# Nanobody design review: a DUF503 domain-containing protein

The target was a DUF503 domain-containing protein from Campylobacterota: MLIIHALITLDLPYITSLKGRRKILQSIKEKLKNKNVAVADLSGEYAKEGLLELVFFASSQNDANNKIQNLHKFLDDNFPDIRYTLEYEIV

The starting nanobody, numbered sequentially rather than by an antibody scheme, was: QVQLQESGGGLVQAGGSLRLSCAASGTTGRIIRMGWYRQAPGKEREFVATINIFGSTDYADSVKGRFTISRDNAKNTVYLQMNSLKPEDTAVYYCAVRLGLGLLQWYWGQGTQVTVSS

Predicted starting complex, target first:
């Protein structure tokens, strides 16, 4: 059993307030809640940047790769206008 | 450990231009966002400009239209082109970078002096 630690950095150039960012980040958290992923909002005071920390389990390296690809697909499908980076490590 | 090397500061007359550079080295991760801040004597450090890994930029209102931030990802270097300089731009300019996974804090340079005479 592997522990995967991931960070999503979101580019939010059209956001004008922390409240507006929070709405987007909460939408992402809500859509992830049934995928067995722990999600924390680590975003700072710069409203045009979102930071989401994710922690989840994987049964193998292949399972980890599949879950990371599914995260990419989830973001691409549900938030197609938001550029992001996804970085991860096995803990 | 992350090291930031700032350069390009100096003395310039009002209306002149300077270009600041800051090279980051010693990083094991991607630099997600880079920025410039400044601090005049007796004042708090203030935001000047930022640029992220996607090329999206933001500026303080006081420098919009006069300053341009850019980055070279291959060299891990950020630039600040400062045009139409005013005496109120006089300050120590600091480079700052934020890395991705594992390092969620800002790293700061030692600063470079910019002095604009009237």
């Amino acid at each position: 059993m592997l522990i995967i630690h991931a960070l999503i950095t979101l580019d939010l150039p059209y956001i004008t307030s922390l409240k507006g960012r929070r709405k987007i980040l909460q939408s992402i958290k809500e859509k992830l809640k049934n995928k067995n992923v722990a999600v924390a909002d680590l975003s700072g005071e710069y409203a045009k940047e979102g930071l989401l920390e994710l922690v989840f389990f994987a049964s193998s390296q292949n399972d980890a790769n599949n879950k990371i690809q599914n995260l990419h697909k989830f973001l691409d499908d549900n938030f197609p206008d938001i550029r992001y980076t996804l970085e991860y490590e096995i803990v | 450990q992350v090291q930031l090397q700032e350069s390009g500061g100096g003395l310039v007359q009002a209306g002149g231009s300077l270009r600041l550079s800051c090279a980051a080295s010693g990083t094991t991760g991607r630099i997600i966002r880079m920025g410039w801040y400044r601090q005049a004597p007796g004042k708090e450090r203030e935001f000047v400009a930022t640029i992220n890994i996607f090329g999206s930029t933001d500026y303080a209102d006081s420098v919009k239209g006069r300053f341009t931030i850019s980055r070279d990802n291959a060299k891990n270097t950020v630039y600040l082109q400062m045009n139409s300089l005013k005496p109120e731009d006089t300050a120590v300019y600091y480079c700052a970078v934020r890395l991705g996974l594992g390092l969620l804090q800002w790293y700061w340079g030692q600063g470079t002096q910019v002095t604009v005479s009237s």

All structures and binding outcomes described here were predicted by computation, and none was measured.

## 1. R30H+I53L+F54L+L101F

R30H+I53L+F54L+L101F scored far below the starting design, which served as the first template. In the template, F54 in CDR2 lay against target D11 and R83 to T85, while L101 in CDR3 covered target strand residues H5 to L7 and E87 to E89. Binder R30 and I53 only grazed the surface. The mutant could not be placed reliably. Reshaping both broad contacts was a plausible cause, but no change was isolated.

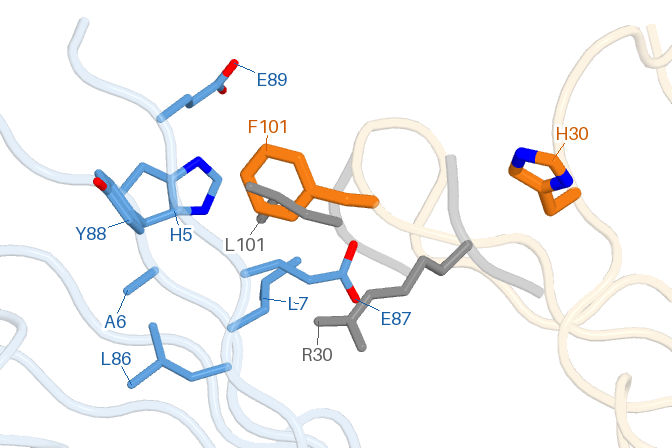
L101F and R30H near target H5 to L7 and L86 to E89, with old side chains gray, new ones orange and target residues blue. The close-ups each come from a single predicted structure, whose polar contacts are dashed; the discussion ignores those that don't recur across predictions.

## 2. I32V+R33V+N52L+D58K

I32V+R33V+N52L+D58K was predicted to be severely damaging. Binder R33 and D58 had formed salt bridges with target E49 and K48, respectively, N52 had hydrogen-bonded to target D11, and I32 had rested on target T9. No dependable pose emerged, perhaps because the changes stripped out these polar partners and put a lysine beside the target's own K48.

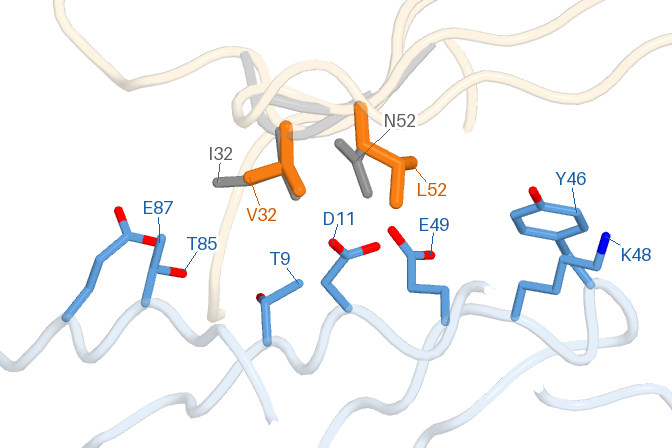
I32V and N52L overlaid on the template's pose, near target T9, D11 and E49.

## 3. I32V+R33I

The CDR1 pair I32V+R33I scored far below the template. Valine shortened the side chain that had met target T9, and isoleucine could not reproduce the arginine's charge pairing with target E49 or, probably, its reach along target Y46. Losing R33 seemed the likelier cause, although the mutant gave no trustworthy complex to inspect.

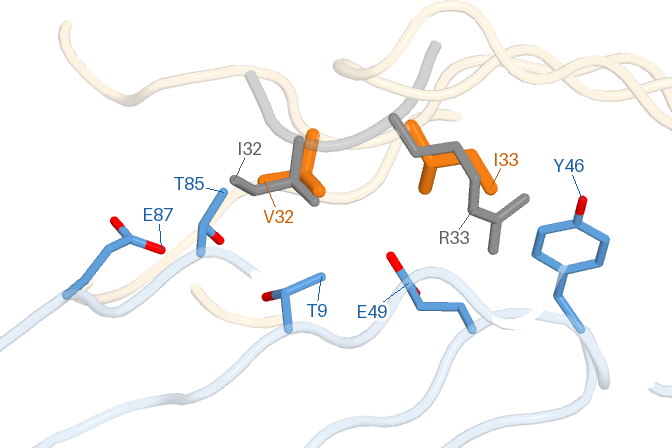
R33I and I32V with target T9, Y46 and E49.

## 4. N52S+R98S

For N52S+R98S, the prediction was heavily damaging. Binder N52 had hydrogen-bonded to target D11, and R98 in CDR3 had paired with target E49 while leaning on L51. Serine may have been too short for either role. The binding mode became uncertain, and the two effects could not be separated.

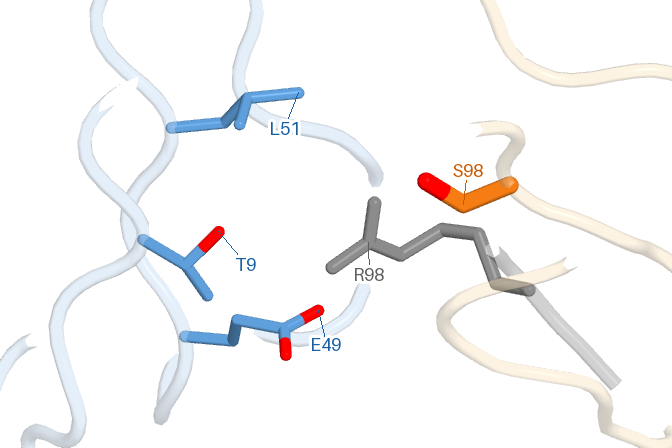
R98S beside target T9, E49 and L51.

## 5. R30L+F54W+G100T+L104F

R30L+F54W+G100T+L104F scored far below the template and had no reliable pose. Three changes added bulk: at binder 54 against target D11 and R83 to T85, at 100 near target L7 and E87, and at 104 against target L7 and L42. R30L removed a charge near target E87. Crowding, or loss of glycine's backbone freedom in CDR3, could have been responsible.

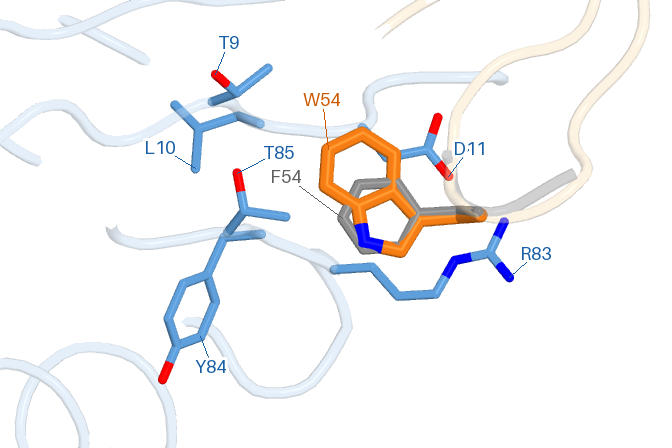
F54W among target T9 to D11 and R83 to T85.

## 6. F54W+L104H

F54W+L104H was predicted to be tolerated, scoring about level with the template, which was retained. Tryptophan kept the phenylalanine's packing partners and also reached target T9, but the backbone hydrogen bond to target R83 disappeared. Histidine only brushed target L7, L42 and L51, whereas leucine had sat firmly against L7 and L42. Binder L101 gained a backbone hydrogen bond to target E87. Gains and losses may have cancelled, and F54W alone seemed unlikely to explain mutant 5.

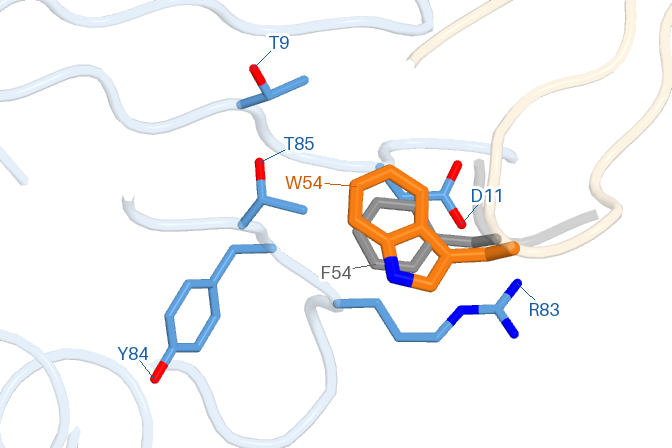
F54W with target T9, D11, R83, Y84 and T85.

## 7. R30Y+D58S+R98S+L104M

R30Y+D58S+R98S+L104M was predicted to be strongly damaging. The serines removed the binder's salt bridges to target K48 and E49 together. Tyrosine replaced a glancing contact near target T85 to E87, and methionine replaced the leucine on target L7 and L42. Poorer charge complementarity was one possible explanation, but the new contacts could not be established.

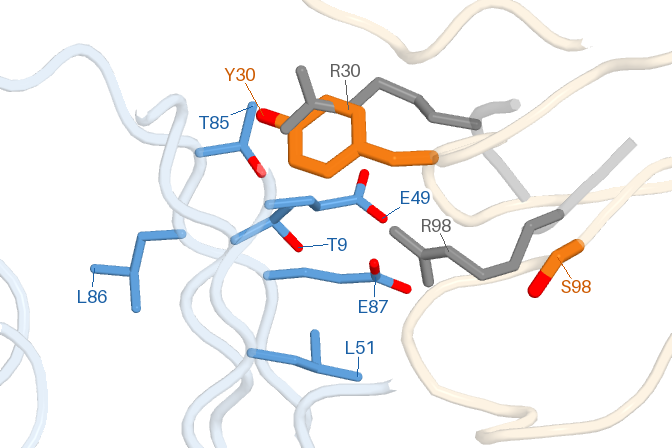
R30Y and R98S near target E49, L51 and T85 to E87.

## 8. I32V+N52Y+D58N+L104F

With I32V+N52Y+D58N+L104F, the nanobody scored far below the template and found no convincing placement. A large ring replaced the compact amide bonded to target D11, and D58N neutralized the partner of target K48. The hydrophobic side chains facing target T9, L7 and L42 also changed shape, so any of the four could have contributed.

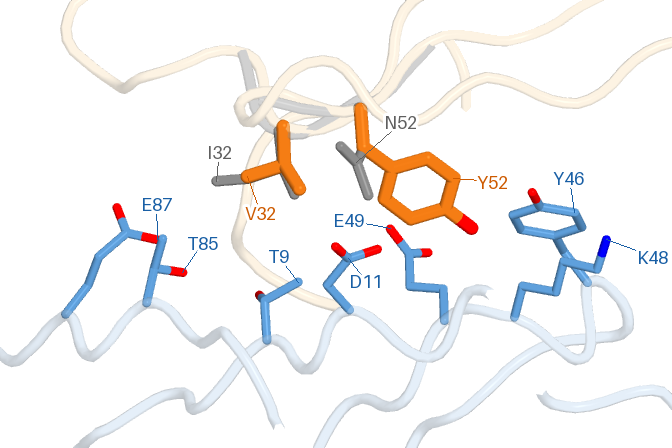
I32V and N52Y superimposed on the template's pose, with target T9, D11, Y46 and K48.

## 9. T50R+F54I

T50R+F54I scored far below the template. Binder T50 had sat against target Y46, where a long, charged arginine might have been hard to accommodate. F54I exchanged the flat ring on target D11 and R83 to T85 for a smaller, branched group. Without a reliable complex, neither explanation could be preferred.

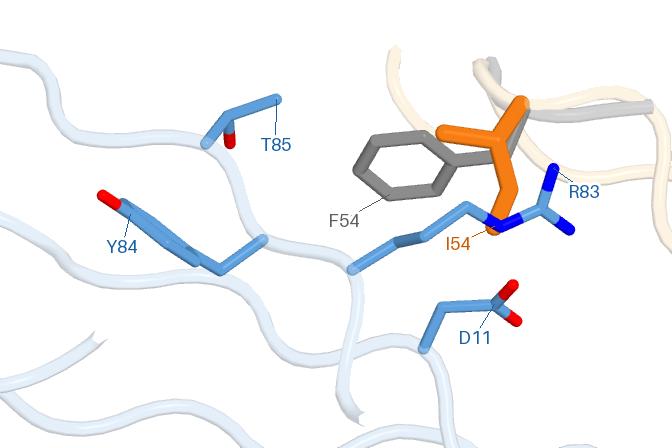
F54I laid onto the template's pose beside target D11 and R83 to T85.

## 10. I32E+F54Y+R98K+G100S

The combination I32E+F54Y+R98K+G100S was predicted to be highly damaging, and its pose was unresolved. I32E put a negative charge where a hydrophobic side chain had met target T9, on a face already bearing the acidic D11, E49 and E87. That looked like the harshest change, although the others also altered groups facing target R83 to T85, E49 and L7.

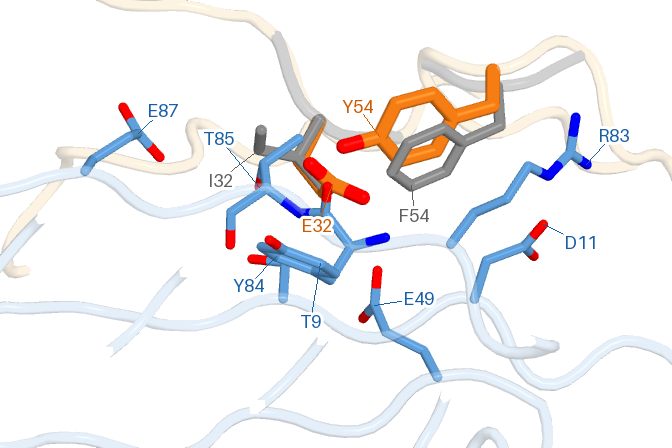
F54Y and I32E overlaid on the template's pose, near target T9, D11, E49 and R83 to T85.

## 11. R33G+F54Q

R33G+F54Q scored far below the template, with no credible pose. Glycine deleted the side chain that had engaged target Y46 and E49, while glutamine replaced the ring against target D11 and R83 to T85 with a flexible polar group. The result was consistent with an anchoring role for either original residue, or both.

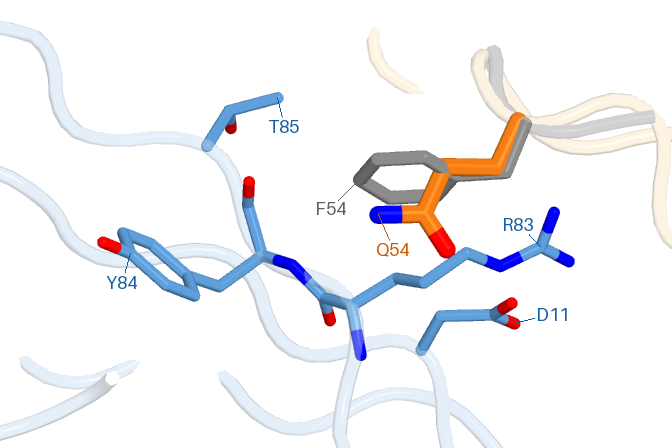
F54Q placed on the template's pose, with target D11 and R83 to T85.

## 12. I32F+I53V+R98L+L101F

I32F+I53V+R98L+L101F was predicted to be severely damaging, and the nanobody adopted a different pose. Binder residue 32 moved from target T9 to L7 and E87 to E89, and V53 settled on target E87. Binder L98 met target L7 and L42 in place of the arginine's partners, E49 and L51. Binder F101 merely skimmed target E89, giving up the leucine's broad coverage. The larger rings may not have fitted the original arrangement.

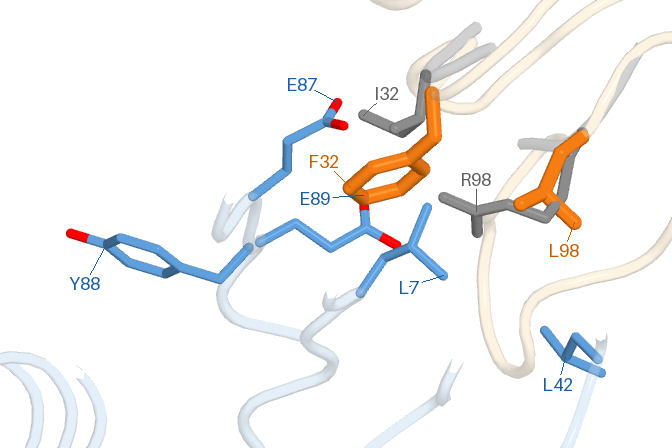
I32F and R98L near target L7, L42 and E87 to E89, with the old binder laid onto the new pose.

## 13. R30Q+L101I

R30Q+L101I scored above the template and replaced it. Where the CDR1 arginine had hardly engaged, Q30 lay against target T85 and E87, hydrogen-bonded to T85 and made a backbone hydrogen bond to E87. Binder I101 kept all the leucine's partners and added its own backbone bond to target E87, while I53 closed onto target T85. Both changes appeared to fit this strand more snugly, and neither could be credited alone.

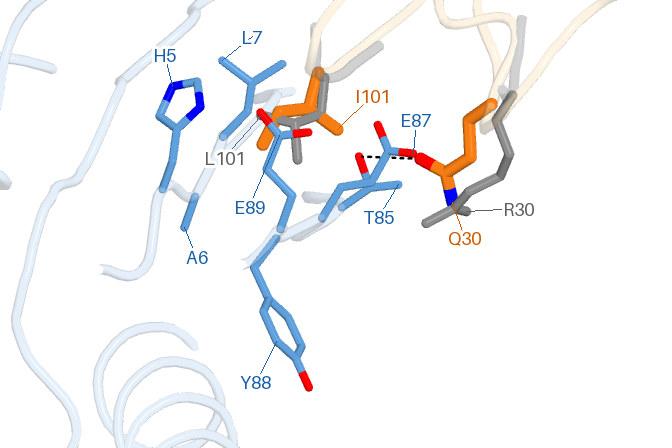
L101I and R30Q with target H5 to L7, T85 and E87 to E89.

## 14. G29S+S56T

G29S+S56T was predicted to be advantageous and was carried forward. In CDR2, T56 preserved the serine's hydrogen bonds to target D11 and R83 and added contact with the target loop residue P13, as might be expected from keeping a hydroxyl and adding a methyl. Binder S29 made no lasting contact, whereas glycine had grazed target E87. Binder I32 gained target L51, and I53 eased away from target T85. The threonine offered the more direct explanation, but an indirect effect of S29 remained possible.

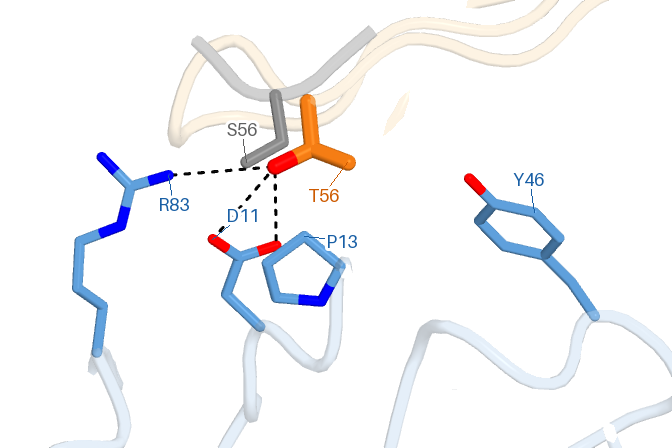
S56T beside target D11, P13, Y46 and R83.

## 15. N52S+G100D

N52S+G100D scored far below the updated template and could not be positioned with confidence. N52S again shortened the partner of target D11. G100D introduced an acid where glycine had lightly touched target L7 and E87, possibly causing both repulsion and strain in CDR3.

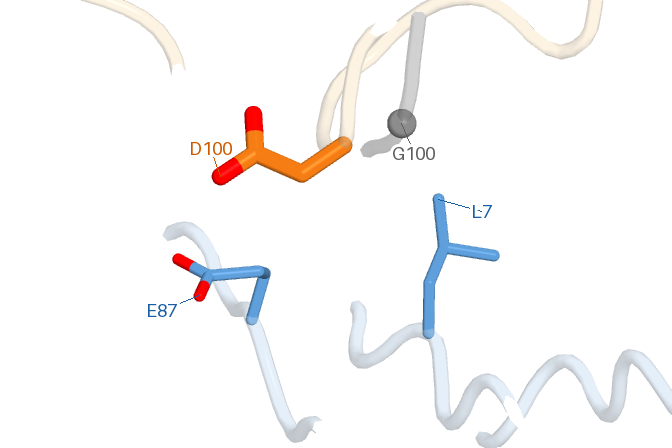
G100D near target L7 and E87.

## 16. I32D+G102I

The prediction for I32D+G102I was strongly damaging. Aspartate kept only a faint contact with target T9, where isoleucine had fitted against T9 and L51. Binder I102 reached target H5 and A6, whereas glycine had only brushed E89, but binder I101 lost its packing against H5. Binder Q30 also stopped packing against target E87, and D58 lost its salt bridge to target K48. The charge at 32 may have been unfavorable, and I102 may have displaced its neighbor.

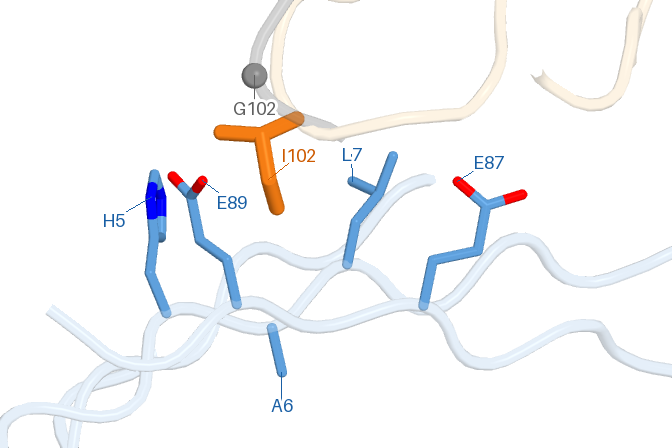
G102I with target H5 to L7, E87 and E89.

## 17. S29I+T57W+R98L+Q105A

S29I+T57W+R98L+Q105A scored above the template and took its place. Binder W57 made a backbone hydrogen bond to target Y46, which threonine had only grazed. Binder R98 had already lost its salt bridge in this template, so leucine, lightly touching target E49, probably sacrificed little. Binder I29 skimmed target E87, and residue 105 still had no steady contact.

Elsewhere, binder Q30, F54 and T56 gained packing against target T85, T9 and K48, respectively, while I32 lost target T9 and D58 lost its salt bridge to target K48. A better seating of CDR2 was plausible, but the contacts did not single out one change.

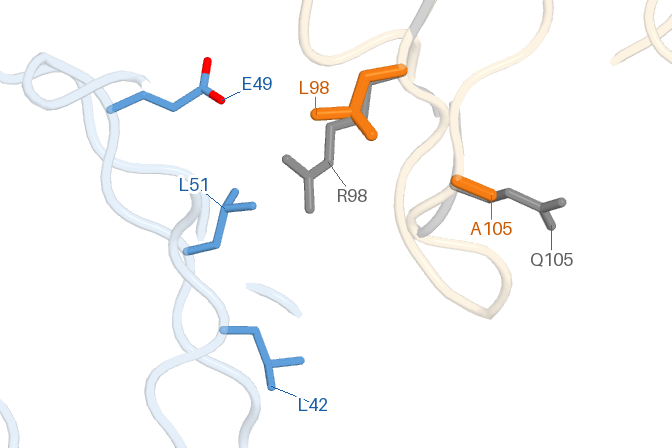
R98L and Q105A with target L42, E49 and L51.

## The resulting design and what the predictions favored

Mutant 17 was the best design overall. It carried G29I+R30Q+S56T+T57W+R98L+L101I+Q105A relative to the starting nanobody, scored far above it and had a confidently predicted interface.

Its sequence was: QVQLQESGGGLVQAGGSLRLSCAASGTTIQIIRMGWYRQAPGKEREFVATINIFGTWDYADSVKGRFTISRDNAKNTVYLQMNSLKPEDTAVYYCAVLLGIGLLAWYWGQGTQVTVSS

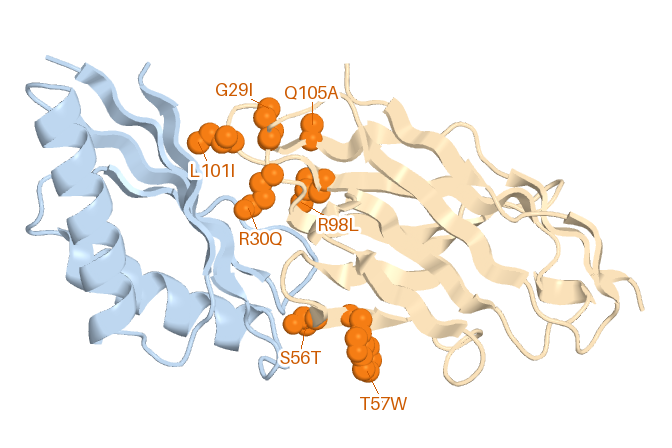
The whole final complex, with the target pale blue, the binder pale orange and side chains that differ from the start as orange spheres.

Along the target's strands, the predictions favored aliphatic binder side chains: I101 across target H5 to L7 and E87 to E89, L104 on target L42 and L51, and I32 on target L51. They also favored a neutral hydrogen-bonding residue, Q30, beside target T85 and E87, and an aromatic ring at binder 54 against target T9, D11 and R83 to T85. Phenylalanine was retained there, with tryptophan tolerated alongside L104H.

Around target D11, the preferred binder residues were compact and polar, namely N52 and T56, the latter also reaching target P13 and K48. Target Y46 was held by binder R33, the small T50 and a backbone bond from W57, with R33 also supplying a positive charge for target E49. The starting salt bridges from binder D58 and R98 were absent from the best design and so appeared dispensable in that setting.

The predictions disfavored every mutant that replaced binder R33 or N52, put an acid at 32, a non-aromatic residue at 54 or phenylalanine at 101 or 104, or gave G100 a side chain. Because these changes always came with others, they marked risks to avoid rather than individually established effects.